# Fitting an antibody Fv to a helix-turn-helix protein

A lone tyrosine, the only aromatic residue in a site rich in charged side chains, sat in a short loop between two helices. It belonged to the target, a DNA-binding helix-turn-helix protein from Bacillota.

Target sequence: MEKFQVCNSVSVIRKERGYTQLKLAKLADFSQQYISNIERGVLIPSIAKAIKLAEVLGVCHGELFFKCEIKD

Starting Fv: VH: QVQLVQSGAEVKKPGASVKVSCKASGYTFTNNWYNWVRQAPGQGLEWMGDIYPGKDYTQYDKKFQGRVTMTRDTSISTAYMELSRLRSDDTAVYYCARPDVRSPRGHPEMVWGQGTTVTVSS VL: DIQMTQSPSFLSASVGDRVTITCRASQGIDNLRAWYQQKPEKAPKRLIYADNILESGVPSRFSGSGSGTEFTLTISSLQPEDFATYYCQQTSDDSVTFGQGTKLEIK

Structure prediction before any mutation:
Amino acid sequence: MEKFQVCNSVSVIRKERGYTQLKLAKLADFSQQYISNIERGVLIPSIAKAIKLAEVLGVCHGELFFKCEIKD
Amino acid sequence: QVQLVQSGAEVKKPGASVKVSCKASGYTFTNNWYNWVRQAPGQGLEWMGDIYPGKDYTQYDKKFQGRVTMTRDTSISTAYMELSRLRSDDTAVYYCARPDVRSPRGHPEMVWGQGTTVTVSS
Amino acid sequence: DIQMTQSPSFLSASVGDRVTITCRASQGIDNLRAWYQQKPEKAPKRLIYADNILESGVPSRFSGSGSGTEFTLTISSLQPEDFATYYCQQTSDDSVTFGQGTKLEIK
């Protein structure tokens, strides 16, 4: 079985929309720390929360969270 | 297209308050942050704060904390900035501005109101 | 507070010149950077946001770049309509700060 992790493009897409972490958090009804933890890969949100965040950012959730290879 | 129309010029005495309005016309008032920026004569731009009308979230620059209040009336798509205890160095043009984001995937464009001149003189 | 120091404060240049304006932040943080153009008696116009993304309708001769505490606006071939005052801006969770401005005048 191939090992993988979930990576995200939240920081890149958020910045393309012109949002600070705090402003994105307020739009999505999350805390700023939750957004920060997601962006740093410390936390993987539930599918429901990932979909909500993707809707706020105007992308499909698969564009926002995706399979990536494990790095050292 | 979002248009921002601000209230007219004001002349105030030191110690008074001023409340500037910024009426949005367009599809949606509540879906982004309205920024307030001022510019004293011959000076640069100074950010005062912003408001997210959908949830009445506000954020103020420390320089204005305690003197500025930003509010909104969603029924008339209008944002407000009130500055109290006016001083002569509050004489400036006051702008409201927001991104024009019709959809979250749209390329944002910054839309500015026409500016409101506030003159504070004794 | 993050201080923004913009240089030069005044720039005289000719049509066709390559022009660079620099901003330096007092602290290195993960923030959003923007550039504004303002002509006399007009509201500012944002040219670049999120460090290097051009606003819709802004000519490709404008570009933004930078890293850490320093970022720049470049105009690759100056046009007559580009003579204006330019402001940098940083946006972070804690603050929004403008540079003091650069007045770009025709030589």

All structures and outcomes here were computed, and none came from an experiment. Numbering is sequential along each chain, with no antibody scheme applied. Binder residues are labelled heavy-chain or light-chain, and unlabelled residues belong to the target.

## CDR-H3 and its neighbouring loops

Round 1 changed heavy-chain K to Y at position 55 and R to H at position 105. With both applied, predicted binding was reduced. The old side chains had only grazed the target, the CDR-H2 lysine at D29 and the CDR-H3 arginine at R17, V59 and E63. Removing positive charge near acidic residues may have hurt, but the variant could not be placed reliably. The starting Fv remained the parent sequence, the best design so far.

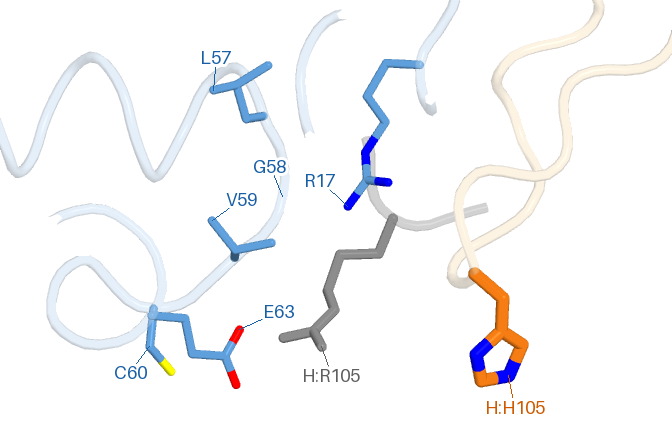
Heavy-chain R to H at position 105 near R17, V59 and E63, with the old side chain gray, the new one orange and target residues blue. In every panel, a dashed line is a polar contact in that particular model; some don't hold up in repeat predictions, and the text doesn't count them.

Round 2 paired heavy-chain P to T at position 108 with light-chain D to G at position 93. The predicted outcome was a large gain of affinity. The CDR-L3 aspartate had hydrogen-bonded to T20, Q32 and the L22 backbone, whereas glycine bonded to T20 through its own backbone. The new threonine merely brushed E16 and R17.

Elsewhere, heavy-chain W33 gained packing against L27, heavy-chain V101 met R17 and heavy-chain Q59 hydrogen-bonded to K26, while light-chain D30 lost its K15 salt bridge. The Fv may have settled differently against the site. Both mutations were carried forward.

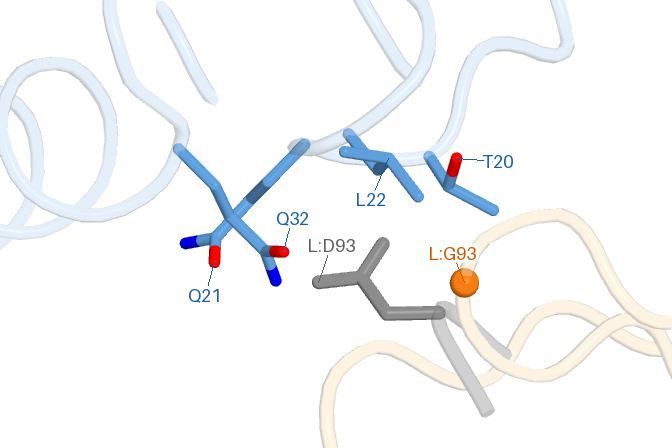
Light-chain D to G at position 93, with T20, L22 and Q32.

Round 3 tried heavy-chain P to W at position 104 and light-chain G to V at position 93. With the parent sequence as the baseline, they sharply lowered predicted affinity and were dropped. Both old residues had used backbone hydrogen bonds, proline to R17 and glycine to T20. Bulkier side chains might obstruct such close approaches, though no dependable pose emerged to confirm it.

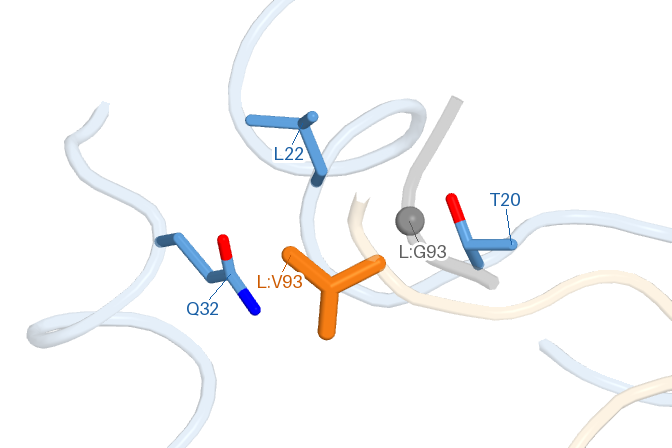
Light-chain G to V at position 93, with T20, L22 and Q32.

Round 4 changed heavy-chain Y to N at position 57, V to Q at position 101 and R to W at position 105. The model said they greatly weakened the interface, so none was kept. The tyrosine had lain against K26 and hydrogen-bonded to D29, and the valine had rested on R17. The arginine by then touched I13 and formed salt bridges with E16 and E63. Losing that charge pairing was a plausible cost, but the variant's placement was uncertain.

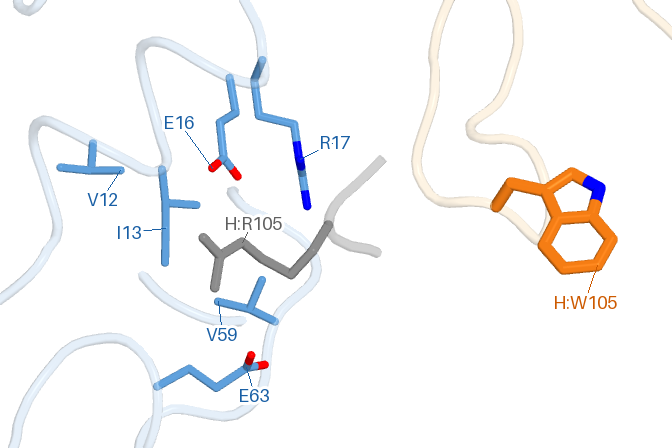
Heavy-chain R to W at position 105, laid onto the earlier design's pose, with I13, E16, R17 and E63.

## CDR-L1, CDR-H3 and the target's loop

Round 5 combined heavy-chain P to W at position 104 with light-chain D to L at position 30 and L to I at position 32. Once these were in place, the Fv was predicted to bind far more loosely, and the set was discarded. Tryptophan lost the backbone bond to R17. Leucine held none of the aspartate's contacts with T20, Q21 and L22, presumably because a hydrocarbon side chain cannot accept hydrogen bonds from the target's backbone. Isoleucine still covered K15, Y19 and T20 but missed G18.

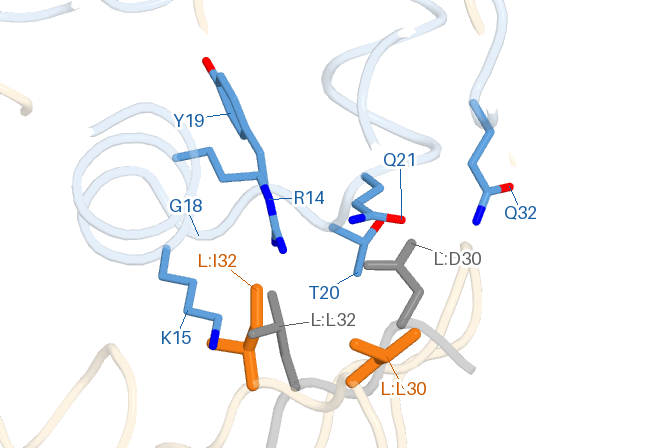
Light-chain L to I at position 32 and D to L at position 30, with K15, Y19, T20 and Q21.

Round 6 repeated light-chain L to I at position 32, now with heavy-chain V to Y at position 101. Versus the parent sequence, this was predicted to bind better, and both were kept. Tyrosine preserved the packing against R17 and added a hydrogen bond to its backbone. Isoleucine covered the same residues as leucine, and light-chain D30 lost its bond to L22. The tyrosine, able to pack and bond at once, looked the likelier contributor, although it was not tested alone.

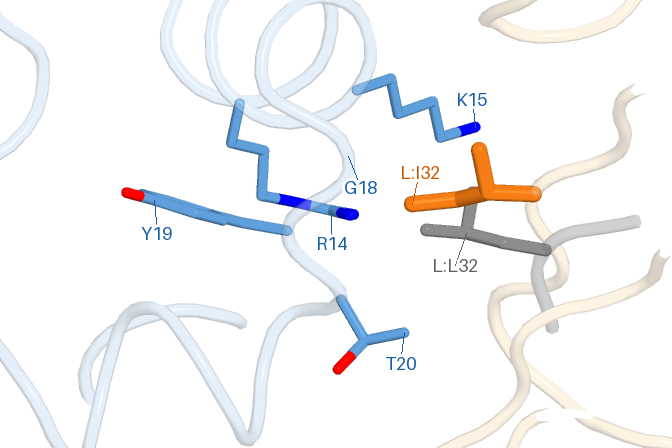
Light-chain L to I at position 32, with K15, G18, Y19 and T20.

Round 7 made heavy-chain Y to W at position 101 and light-chain Y to K at framework position 49. With these applied, modelled binding was reduced, and the parent sequence stayed. Tryptophan leaned on R17 and Y19 but lacked the bond to the R17 backbone. Lysine scarcely reached E16 despite their opposite charges, where tyrosine had packed against it. Light-chain D30 also lost contacts with R14, T20 and Q21, and heavy-chain K55 came near the like-charged K52.

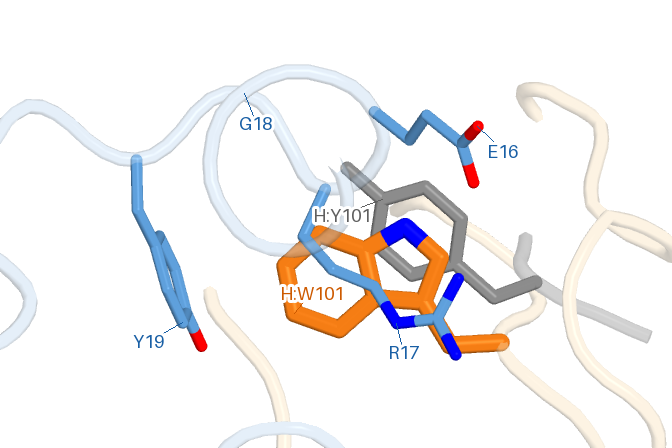
Heavy-chain Y to W at position 101, with E16, R17, G18 and Y19.

Round 8 brought heavy-chain P to R at position 104 and light-chain I to F at position 29. The prediction was a gain of affinity, and both joined the parent sequence. Neither old residue had a stable contact at that stage. Arginine restored the backbone bond to R17 and formed a salt bridge with E63, while phenylalanine only skimmed Q21. The arginine's contacts offered a reasonable explanation, but the pair's effects were not separated.

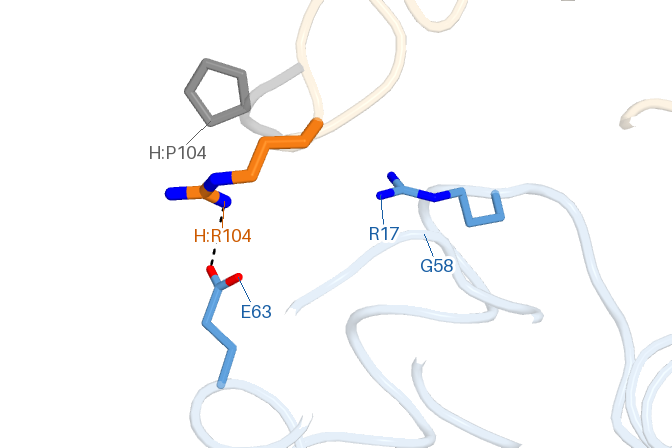
Heavy-chain P to R at position 104, with R17, G58 and E63.

Round 9 tried heavy-chain R to Y at position 104 and light-chain F to Y at position 29. Predicted affinity stayed near the baseline of the parent sequence, which was retained. The heavy-chain tyrosine gave up the R17 and E63 interactions, and the light-chain one just brushed Q21 and S36. The contacts did not explain the tie, which cast doubt on how much that salt bridge mattered.

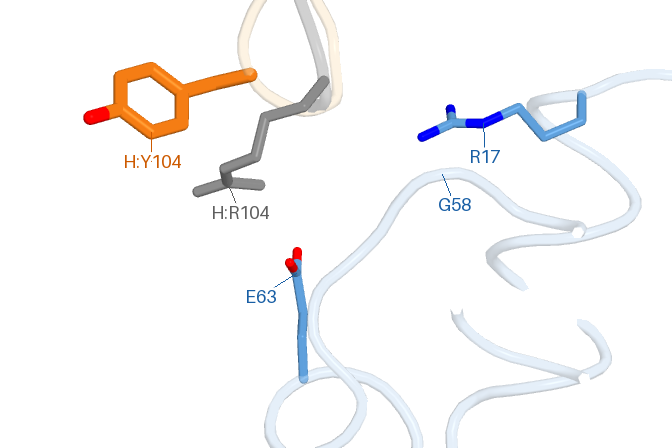
Heavy-chain R to Y at position 104, with R17, G58 and E63.

## CDR-H2 and the light-chain loops

Round 10 changed heavy-chain Q to N at position 59 and light-chain T to N at position 91. According to the model, the interface became much weaker, so both were dropped. The heavy-chain asparagine, a methylene shorter than glutamine, no longer hydrogen-bonded to K26. The light-chain one barely met G18 and T20, where threonine had sat against T20. Light-chain G93 also lost its T20 bond and light-chain D94 its K26 salt bridge, suggesting a wider disturbance of CDR-L3.

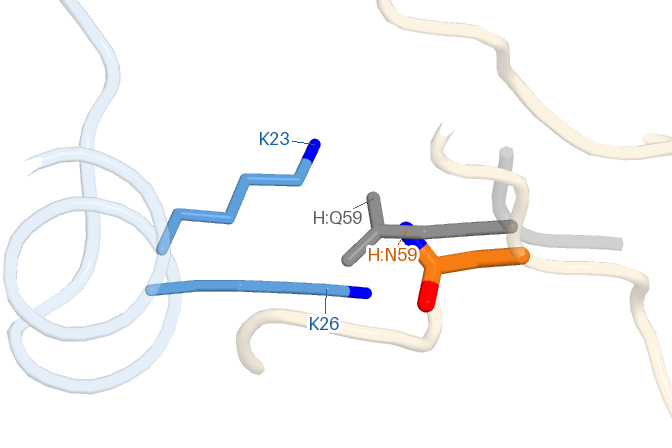
Heavy-chain Q to N at position 59, with K23 and K26.

Round 11 made light-chain T to F at position 91, S to Q at position 92 and G to Q at position 93. Once it carried these, the Fv was expected to bind more loosely, and none was kept. Phenylalanine only grazed G18 and T20, and the glutamine beside it lost serine's faint touch on T20. Light-chain Q93 bonded to Q32 in place of glycine's backbone bond to T20. Larger side chains seemed to hold this loop away from T20.

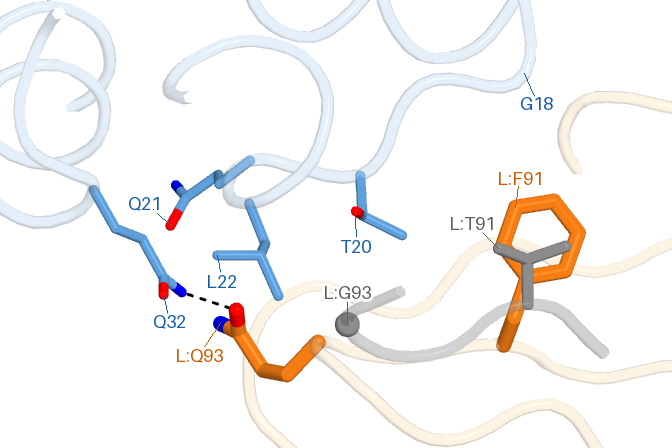
Light-chain G to Q at position 93 and T to F at position 91, with G18, T20 and Q32.

Round 12 paired heavy-chain Y to W at position 57 with light-chain I to N at position 53. The variant was predicted to bind about as well as the parent sequence and did not replace it. Tryptophan covered K26 and L27 as tyrosine had, while asparagine lost the CDR-L2 packing against E16. New K15 contacts from light-chain N31 and light-chain A50 may have offset this and the loss of CDR-H2 hydrogen bonds to K26 and L27.

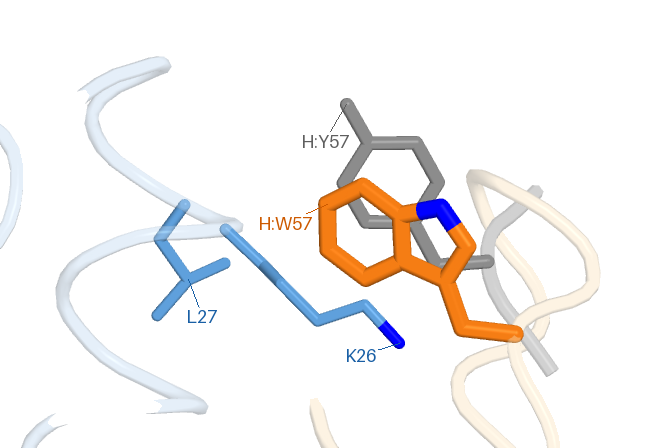
Heavy-chain Y to W at position 57, with K26 and L27.

Round 13 combined heavy-chain G to S at position 106 with light-chain I to P at position 32 and I to T at position 53. With all applied, computed binding was reduced, and the set was dropped. Proline reached the same residues as isoleucine, but neither serine nor threonine kept its predecessor's contact with E16. Light-chain D30 traded Q21 for a K15 salt bridge and came close to E39, a possible source of repulsion.

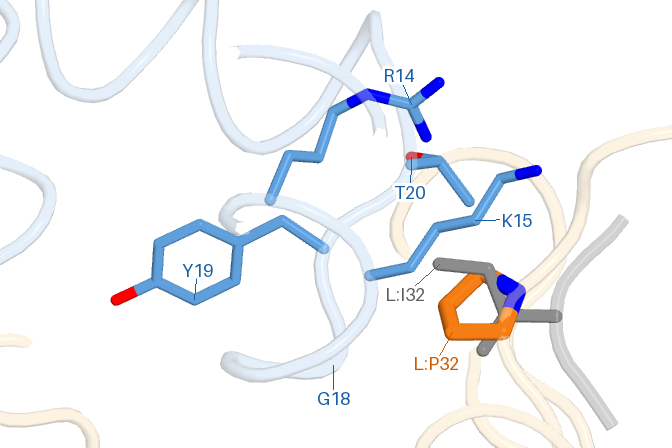
Light-chain I to P at position 32, with K15, G18, Y19 and T20.

Round 14 changed light-chain D to T at position 30 and D to W at position 94. The predicted outcome was a loss of affinity, so both aspartates stayed. Light-chain D30 had paired with R14, packed against T20 and Q21, and bonded to the Q21 backbone, whereas threonine made no lasting contact. Tryptophan spread over L22, K23 and K26 but gave up the K26 salt bridge. This basic surface appeared to favor carboxylates over extra packing.

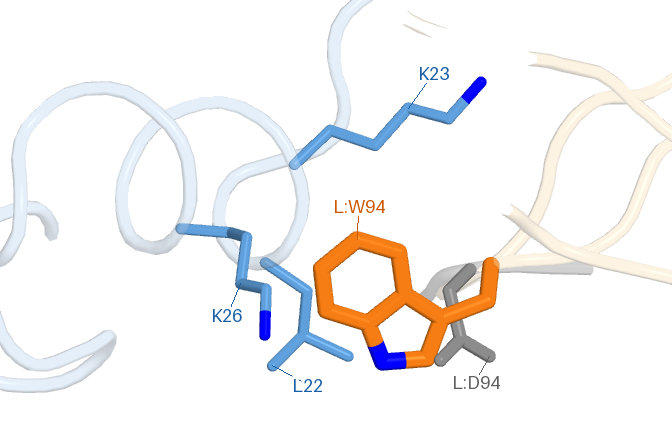
Light-chain D to W at position 94, with L22, K23 and K26.

## Heavy-chain loops around L27 and R17

Round 15 made heavy-chain Y to R at position 52 and R to K at position 104, plus light-chain T to V at position 91. Taking the parent sequence as baseline, they lowered predicted affinity and were discarded. The new arginine still lay against L27, and valine against T20. Lysine held neither R17 nor E63 despite keeping the positive charge, and heavy-chain W33 slipped off K23. No single mutation could be blamed.

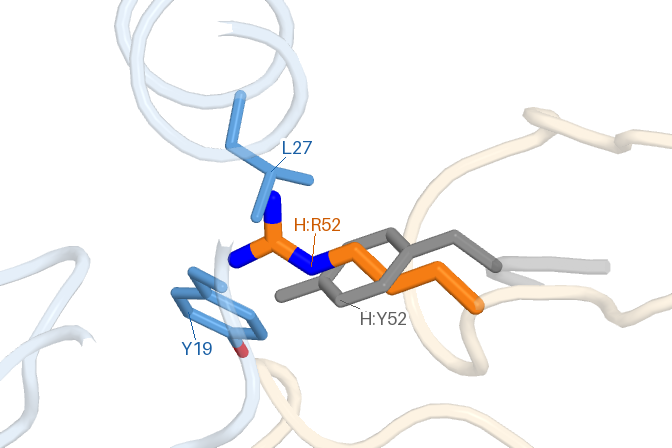
Heavy-chain Y to R at position 52, with Y19 and L27.

Round 16 tried heavy-chain W to L at position 33 and H to Y at position 107. The model said the interface was about as strong as before, and the parent sequence stood. In CDR-H1, leucine covered Y19, K23 and L27 as tryptophan had, suggesting that a smaller hydrophobe sufficed. Neither histidine nor its replacement engaged the target steadily. Heavy-chain K55 gained contacts with K26 and L27, and heavy-chain Y57 bonded to K23, while heavy-chain Q59 released K26 and light-chain D30 released R14.

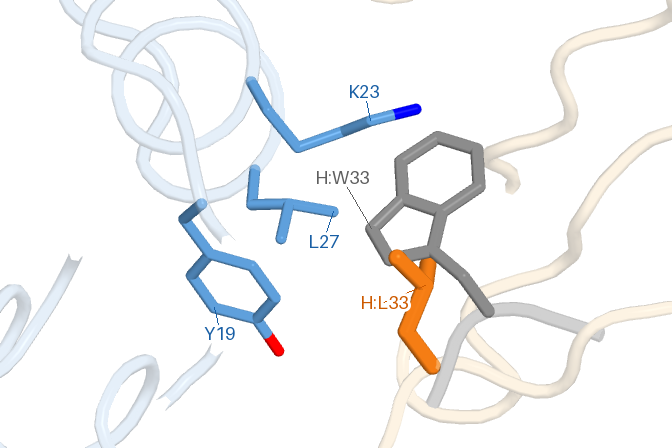
Heavy-chain W to L at position 33, with Y19, K23 and L27.

Round 17 repeated heavy-chain W to L at position 33, adding light-chain N to S at position 31 and Y to L at position 49. Once these were in place, the Fv was predicted to bind more tightly, and all were carried forward. Serine lightly touched T20, where asparagine had made no stable contact, and the framework leucine rested on G18 where tyrosine had met E16. The other shifts matched round 16, which pointed to the light-chain pair without distinguishing between them.

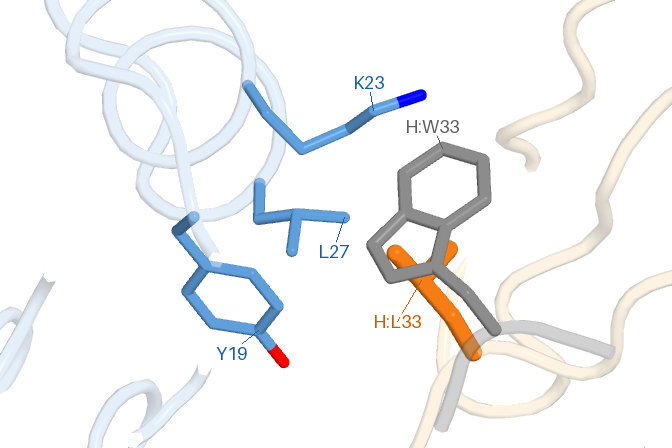
Heavy-chain W to L at position 33, beside Y19, K23 and L27.

Round 18 changed heavy-chain Y to W at position 101 and T to I at position 108. Versus the parent sequence, the variant was predicted to bind about equally well, and it was not adopted. Tryptophan again lacked the R17 backbone bond but packed against R17, L57 and G58, while isoleucine made fuller contact with E16. Added packing may have balanced the missing bond.

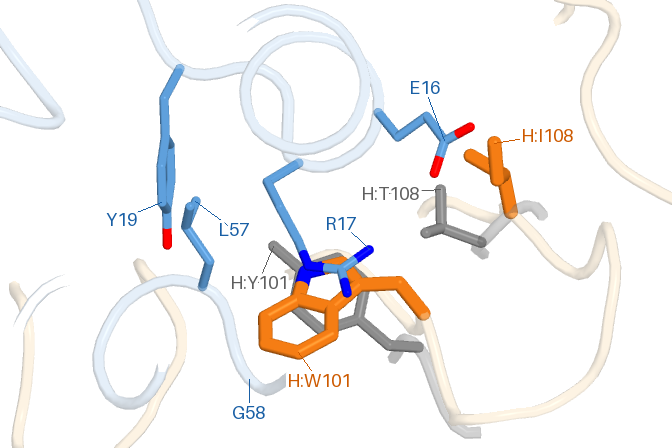
Heavy-chain Y to W at position 101 and T to I at position 108, with E16, R17, L57 and G58.

## The whole interface

The best design came from round 17, with a confidently modelled interface and far better predicted binding than the start.

Final Fv: VH: QVQLVQSGAEVKKPGASVKVSCKASGYTFTNNLYNWVRQAPGQGLEWMGDIYPGKDYTQYDKKFQGRVTMTRDTSISTAYMELSRLRSDDTAVYYCARPDYRSRRGHTEMVWGQGTTVTVSS VL: DIQMTQSPSFLSASVGDRVTITCRASQGFDSIRAWYQQKPEKAPKRLILADNILESGVPSRFSGSGSGTEFTLTISSLQPEDFATYYCQQTSGDSVTFGQGTKLEIK

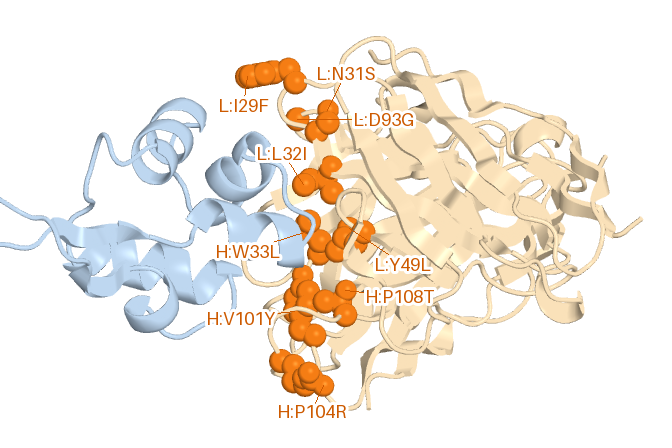
The final complex, with the target pale blue, the binder pale orange and side chains that differ from the start as orange spheres.

The predictions favored a close light-chain fit around G18, Y19 and T20. That meant aliphatic side chains at light-chain positions 32 and 49, threonine at 91 and glycine at 93. Every variant that enlarged that threonine or glycine fared worse, although mutations always came in groups, so individual preferences remained inferences.

Around K23, K26 and L27, they favored hydrophobic packing bordered by complementary charge. Leucine or tryptophan served at heavy-chain position 33, with aromatics at heavy-chain positions 52 and 57. Heavy-chain D50 paired with K23, light-chain D94 with K26 and heavy-chain K55 with D29, while light-chain D30 bonded to the Q21 and L22 backbone.

Near E16 and R17, they favored heavy-chain Y101 for packing and backbone bonding, and heavy-chain R105 for its salt bridge. Heavy-chain R104 was retained but was not among the final contacts, leaving its role uncertain. The predictions argued against tryptophan at heavy-chain position 104, crowding CDR-L3 near T20, and removing the charge from heavy-chain R105 or light-chain D30.